Tuning a minibinder against a rubrerythrin domain protein

The starting design is an 87-residue minibinder that rests its second and third helices against a largely helical face of its target, a rubrerythrin diiron-binding domain-containing protein from Syntrophobacteraceae. All structures and changes in binding described here are computed predictions, and none is confirmed by experiment.

Target: MLFCFNAAEVFQIAIEIEENGKAFYDKAQKLIQDAGVKALFADLATQEVEHKKRFEALKAQLPQKASEATVSDPNDELYAYLRMMADQHVFVSGSAVDEQLAQIKTAADALKLAIQFEKDSVLFFLSMQDATCDDKGRDLIQLLVKEEQEHLKRLSLELRKLGR

Starting design: DKLFDQARLFEAFLERFHDFFAKKANSSSLKRLAKQFPRFFKRHIRQLAEIAGEDDEEKFEKLVKEIKDLAKQYFDVFLLLLELEEL

Computed backbone of the complex, before any changes:
Amino acid sequence: MLFCFNAAEVFQIAIEIEENGKAFYDKAQKLIQDAGVKALFADLATQEVEHKKRFEALKAQLPQKASEATVSDPNDELYAYLRMMADQHVFVSGSAVDEQLAQIKTAADALKLAIQFEKDSVLFFLSMQDATCDDKGRDLIQLLVKEEQEHLKRLSLELRKLGR
Amino acid sequence: DKLFDQARLFEAFLERFHDFFAKKANSSSLKRLAKQFPRFFKRHIRQLAEIAGEDDEEKFEKLVKEIKDLAKQYFDVFLLLLELEEL
């Protein structure tokens, strides 16, 4: 039998990261002029809303008492690692988004920051697969990781276009 | 007994796989991913050893497949991040 640690807290962190990512994409669109990058950011903002909804659905499936941190992680190693990965995420807080936006001067600046956000998200979500208690939860997280990888590919292509 | 031998061989394979990641990890994102891999496989190797002790071949094969699928996902992510570091 698999025991999950405090997954509600982890999913809440993921929800907040997706909210901050959407805010970044929405605000960054207003700072840049490149039509291709603006369209990409608009699409990615929409996908962050979908990802947030999926994390909300996963969190909602948890028993009431599980949200009160009674999940087995005998060595506390998984939770500590997930917490560290979340703390290192570029958009872990809303104030981090505003601080980073202030540094954007070009479309390339915005793309590089978006790439950092997606890299941090891929790493965090990949580690969350160990936090799910069943195959359906793990499969959903796995799908989200693949979608974030596609975000990275699209962003990198746009960045290469600008360097030409 | 057979399952214990298979579990030991699989663990050695995963450790060698991790050594490959560690040698190739030349950026902060790649180093973070390389550190994540052994945490994942330690949990699953313990579980695999328990199933080997129960001598449940069906559960054993199922878990091996799950570990392989997840390891492949880690590898796919590693390759993507490595390719992006060339930009």

On binder helix 2, R32 forms a salt bridge with target D120 and hydrogen bonds with target Y81 and Q88, while L33 meets target L123. Helix 3 lays Y74, V77, L80, L81 and L84 along a strip that includes target K119, V122, L126 and L152. Residues belong to the binder unless marked as the target's.

1. Problem: What happens with R32L in helix 2 and L87Y at the binder's tip? Solution: The calculation disfavors the pair. L32 touches target M85 but gives up arginine's salt bridge and hydrogen bonds, a likely cost. Y87 only grazes target R160, where leucine sat snugly.

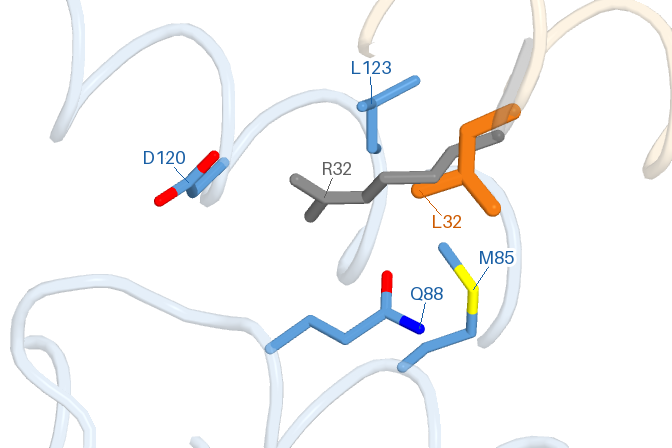
R32L is shown near target Q88 and D120, with the old side chain gray, the new one orange and target residues blue. Each close-up shows one of several predicted models, with close polar atoms joined by dashes; some don't hold up in repeat predictions, and the text doesn't count them.

2. Problem: How do F40W and R46H, both in helix 2, fare? Solution: The calculation is indifferent, and neither is kept. The larger W40 leans more fully on target D130, to no evident benefit, and position 46 has no lasting target contact with either side chain.

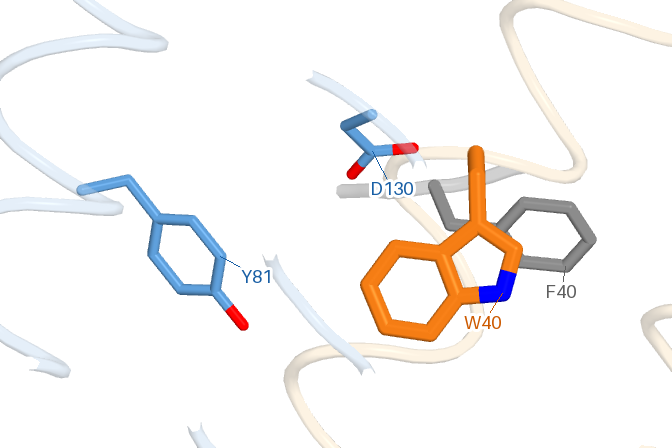
F40W is shown with target Y81 and D130.

3. Problem: What if two helix 2 arginines turn aromatic, through R32F and R39Y? Solution: This candidate is disfavored. F32 lies against target M84, M85, Q88 and L123 but cannot pair with target D120. Y39 stays on target Y81 and loses a hydrogen bond to the backbone of target E77. Extra packing seems a poor trade for these polar links.

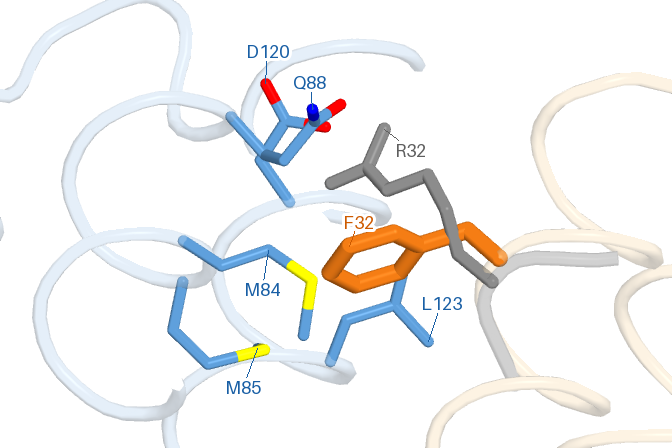
R32F appears among target M84, M85, Q88, D120 and L123.

4. Problem: What comes of R32M with L81K in helix 3? Solution: The calculation strongly disfavors them. It finds no reliable placement for the binder, so new contacts cannot be read. Losing the salt bridge to target D120 and bringing a positive charge beside target K119 are both plausible causes.

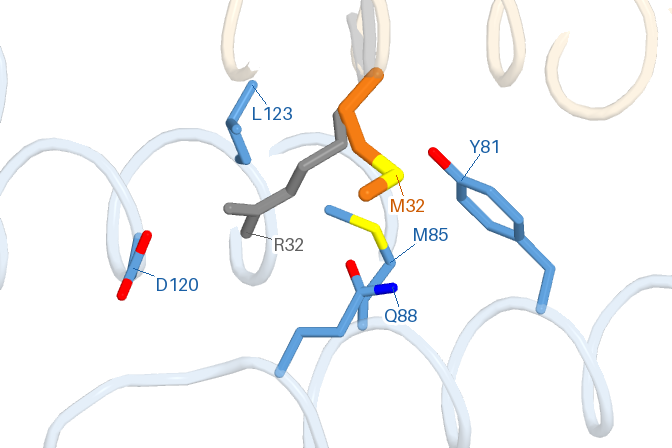
R32M is overlaid on the earlier design's pose, near target Q88 and D120.

5. Problem: How does isoleucine do on both helices, as L33I and Y74I? Solution: It is strongly disfavored, and the binding pose becomes uncertain. L33 and Y74 cover target L123 and L126, respectively. Isoleucine is hydrophobic too, but it branches near the backbone and may fit these spots poorly.

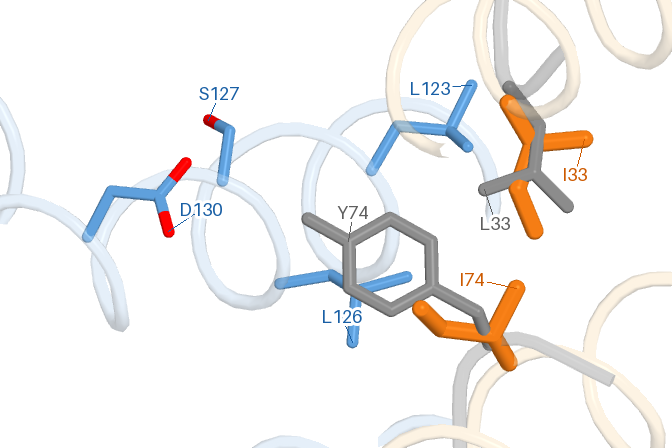
Y74I and L33I are shown with target L123, L126, S127 and D130.

6. Problem: What if two helix 2 glutamines become hydrophobic, with Q36F and Q47I? Solution: The prediction hardly moves, so the starting design stays. F36 still touches target Y81 but loses the hydrogen bond to it, while I47 and R43 pick up target F3. Gains and losses may cancel.

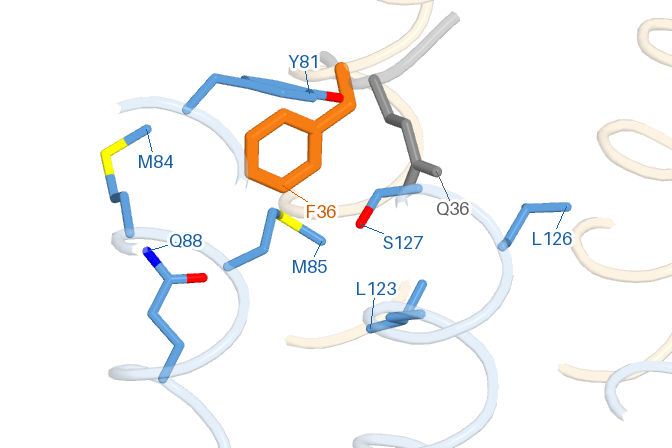
Q36F is shown with nearby target residues, including Y81 and S127.

7. Problem: What do L81N and L87F do near the binder's end? Solution: They are strongly disfavored by the calculation, leaving no trustworthy pose. The original leucines rest against target K119 and R160. Short, polar asparagine probably suits the lysine's hydrocarbon stem poorly, though F87 may share the blame.

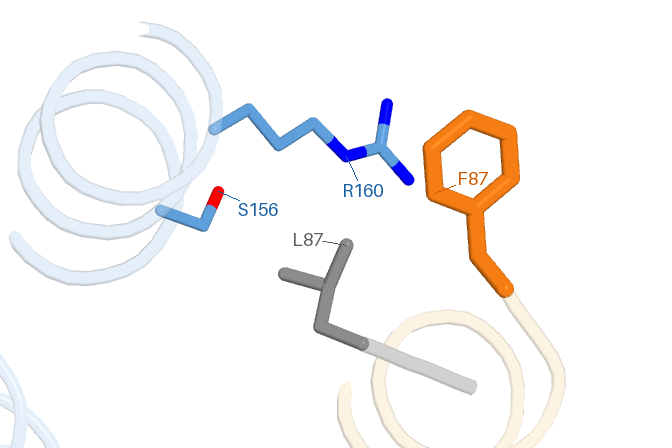
L87F is overlaid on the earlier design's pose, beside target S156 and R160.

8. Problem: How about E66R in helix 3, with L87I at the tip? Solution: The calculation favors this candidate, which becomes the best design so far. E66 sat near the equally negative target D135, whereas R66 forms a salt bridge with it and lies against target R138 despite their shared charge. I87 keeps target R160 and adds target S156 and L159. Either replacement could supply the gain.

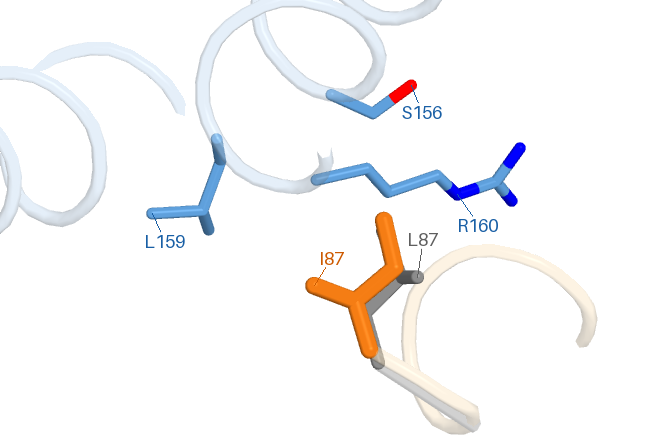
L87I is shown with target S156, L159 and R160.

9. Problem: What follows from adding D69E and L81F in helix 3? Solution: The pair is favored, and both are carried forward. Where leucine met only target K119, F81 also reaches target V122, L123 and L152. Filling this hydrophobic patch is the likeliest reason, although E69 brushes target Q142 and R66 gains a salt bridge to target D139.

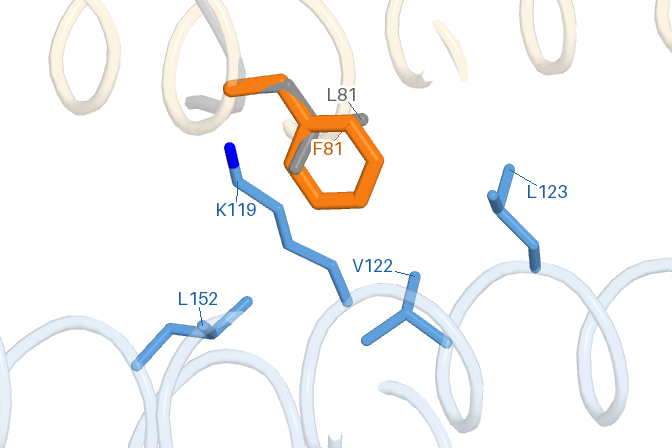
L81F appears among target K119, V122, L123 and L152.

10. Problem: How do R43H in helix 2 and L80F in helix 3 compare with the best design so far? Solution: The calculation disfavors them. H43 loses arginine's hydrogen bond to the backbone of target D130. F80 adds target K153, but R66, V77 and L84 each shed a contact, suggesting that helix 3 sits less well.

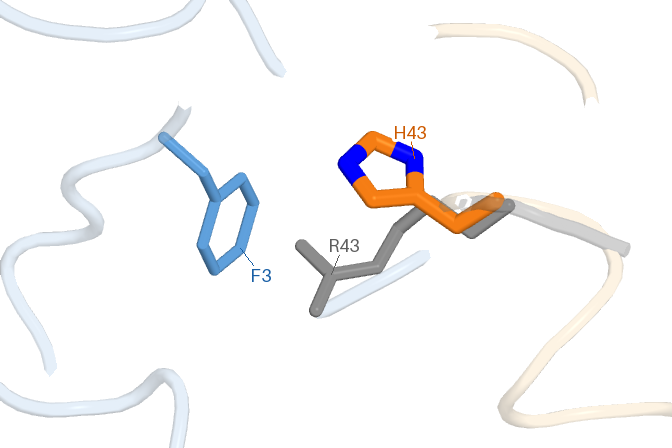
R43H is shown near target F3, with the old binder overlaid on the new pose.

11. Problem: What if one interface leucine grows and another shrinks, with L33F and L70A? Solution: The combination is disfavored. F33 meets target L123 just as leucine did, and position 70 touches the target only lightly either way. The contacts offer no clear explanation.

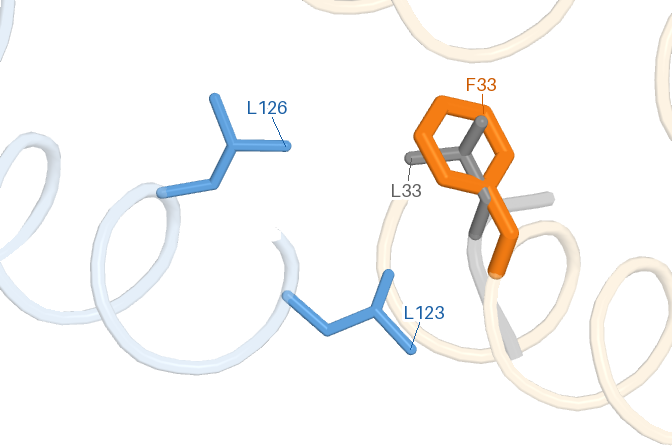
L33F is shown with target L123 and L126.

12. Problem: What is the effect of Q36Y with R43H in helix 2? Solution: The calculation disfavors this candidate. Y36 trades a backbone hydrogen bond at target L123 for one at target L126, and Y74 loses its packing there, perhaps crowded out. H43 gives up the bond to target D130 and finds no stable partner.

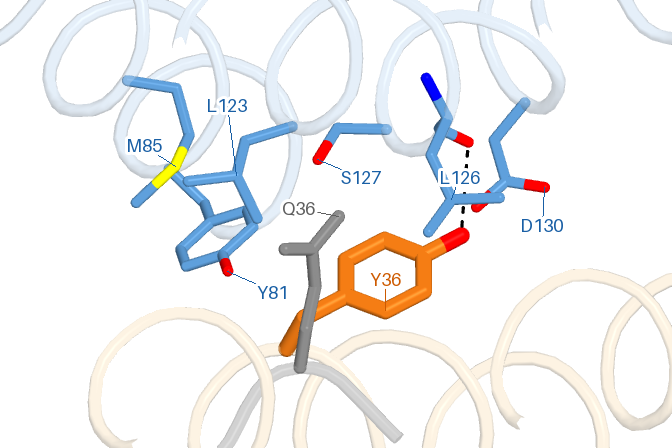
Q36Y is shown with target Y81, L123, L126 and S127.

13. Problem: How do R43Y and Y74M, one on each helix, perform? Solution: They come out disfavored. Y43 finds target F3, E77 and L78, and M74 still covers target L126. Both positions lose their hydrogen bonds to target D130, however, which may outweigh the new contacts.

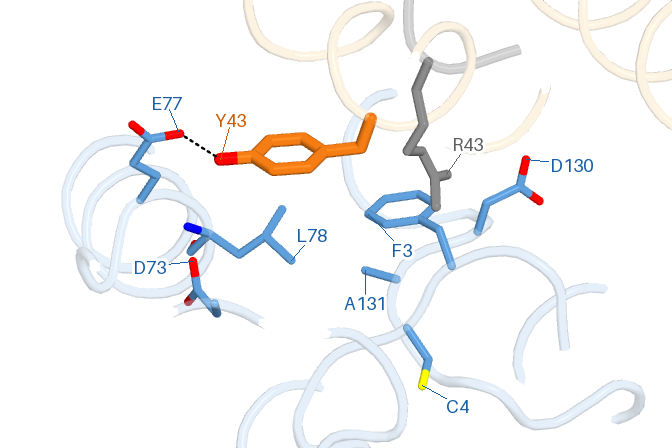
R43Y is shown with target F3, E77, L78 and D130.

14. Problem: What happens when two interface phenylalanines change, as F40M and F81Y? Solution: The calculation disfavors the result. Position 40 shifts from target D130 to target L126 and S127. The binder's Y81 hydrogen bonds to the backbone of target K119 but leaves target V122, L123 and L152, so a hydroxyl may be unwelcome in that greasy patch.

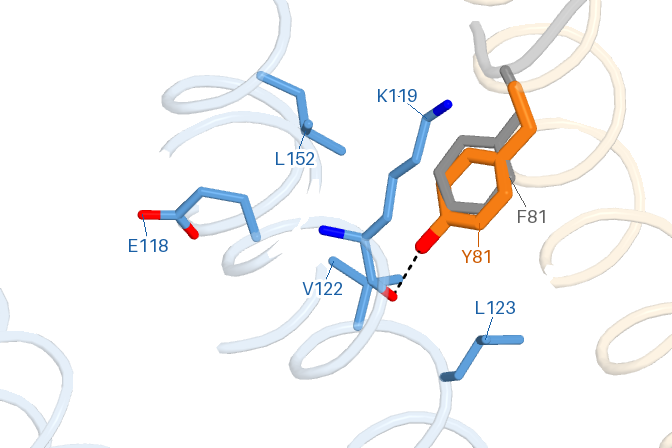
F81Y appears with target K119, V122, L123 and L152.

15. Problem: Where do R43M in helix 2 and L70T in helix 3 lead? Solution: The calculation has no real preference, and neither is retained. M43 replaces the backbone hydrogen bond with packing against target F3 and D130, so that bond appears dispensable. T70, like leucine, only skims the surface.

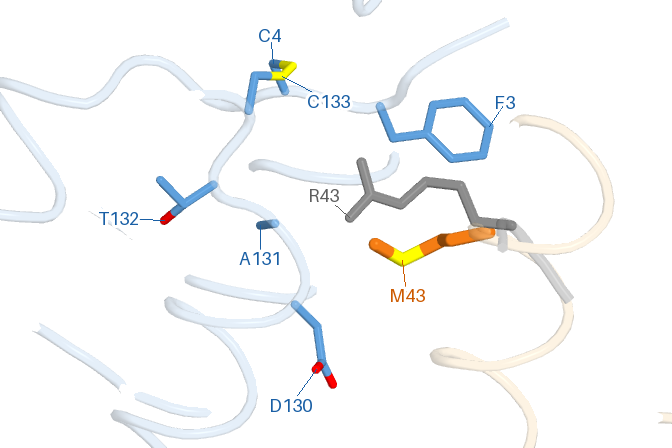
R43M is shown near target F3, D130 and A131.

16. Problem: What about the helix 3 neighbors Q73H and Y74Q? Solution: They are strongly disfavored. H73 loses the hydrogen bond to target Q129 while adding target Q142, V145 and K146. Q74 preserves tyrosine's contacts with target L126 and D130. The missing bond or aromatic ring may matter, but the contacts do not explain so large a drop.

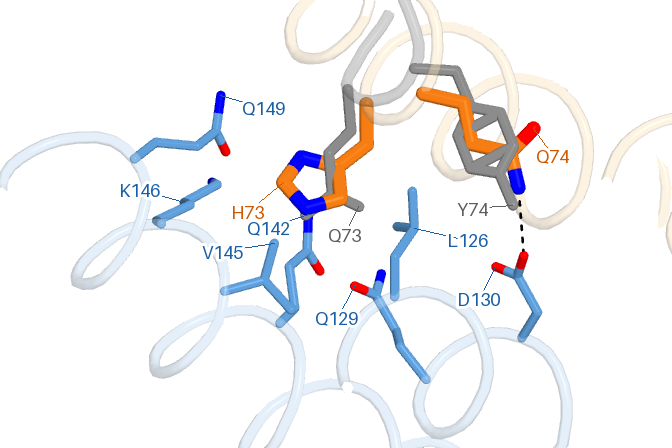
Q73H and Y74Q are shown with target L126, Q129, D130 and Q142.

17. Problem: What do L70G and L84I do in helix 3? Solution: The calculation favors the pair, and both are kept. I84 holds target L152 and exchanges target K119 for target I115 and S156, possibly a closer fit. G70 gives up only glancing contacts, and H44 now meets target D130. Glycine usually destabilizes helices, making I84 the more plausible contributor, though neither is tested alone.

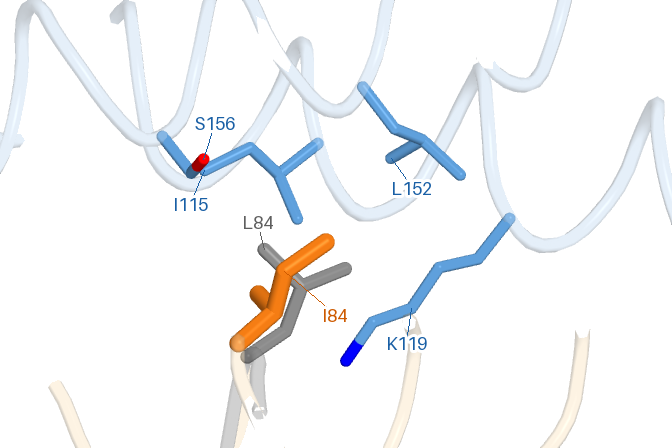
L84I is shown with target I115, K119, L152 and S156.

The best design overall carries E66R, D69E, L70G, L81F, L84I and L87I. The calculation strongly favors it over the start and predicts its interface with confidence.

Final design: DKLFDQARLFEAFLERFHDFFAKKANSSSLKRLAKQFPRFFKRHIRQLAEIAGEDDEEKFEKLVKRIKEGAKQYFDVFLLFLEIEEI

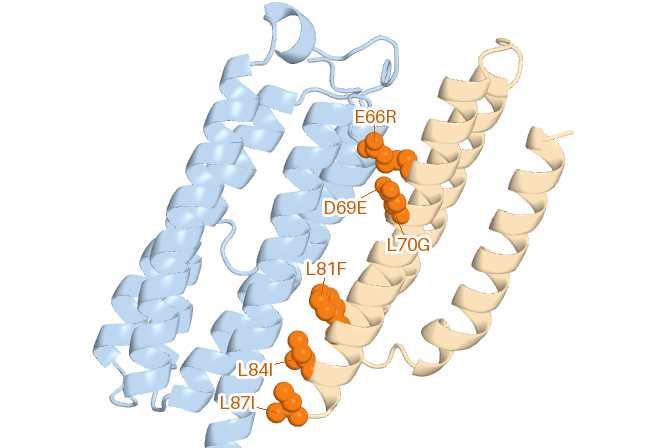
The final complex shows the target in pale blue and the binder in pale orange, with changed side chains as orange spheres.

What does this target want? Replacements come in pairs here, so lessons about single positions are inferences. The predictions favor a hydrophobic ridge along helix 3 and the tip: phenylalanine at 81 against target V122, L123 and L152, flanked by V77 and L80, with isoleucines at 84 and 87 reaching toward target I115, S156 and L159. Around it they favor complementary polar groups, with R32 at target D120 and Q88, R66 at target D135, Q73 at target Q129, and Y74 spanning target L126 and D130.

Positions 40, 43 and 70 tolerate some replacements. The predictions argue against hydrophobic substitutes for R32, polar or charged groups at 81, aromatic rings at 87, and replacing L33 or Y74, even when the new side chain keeps its contacts.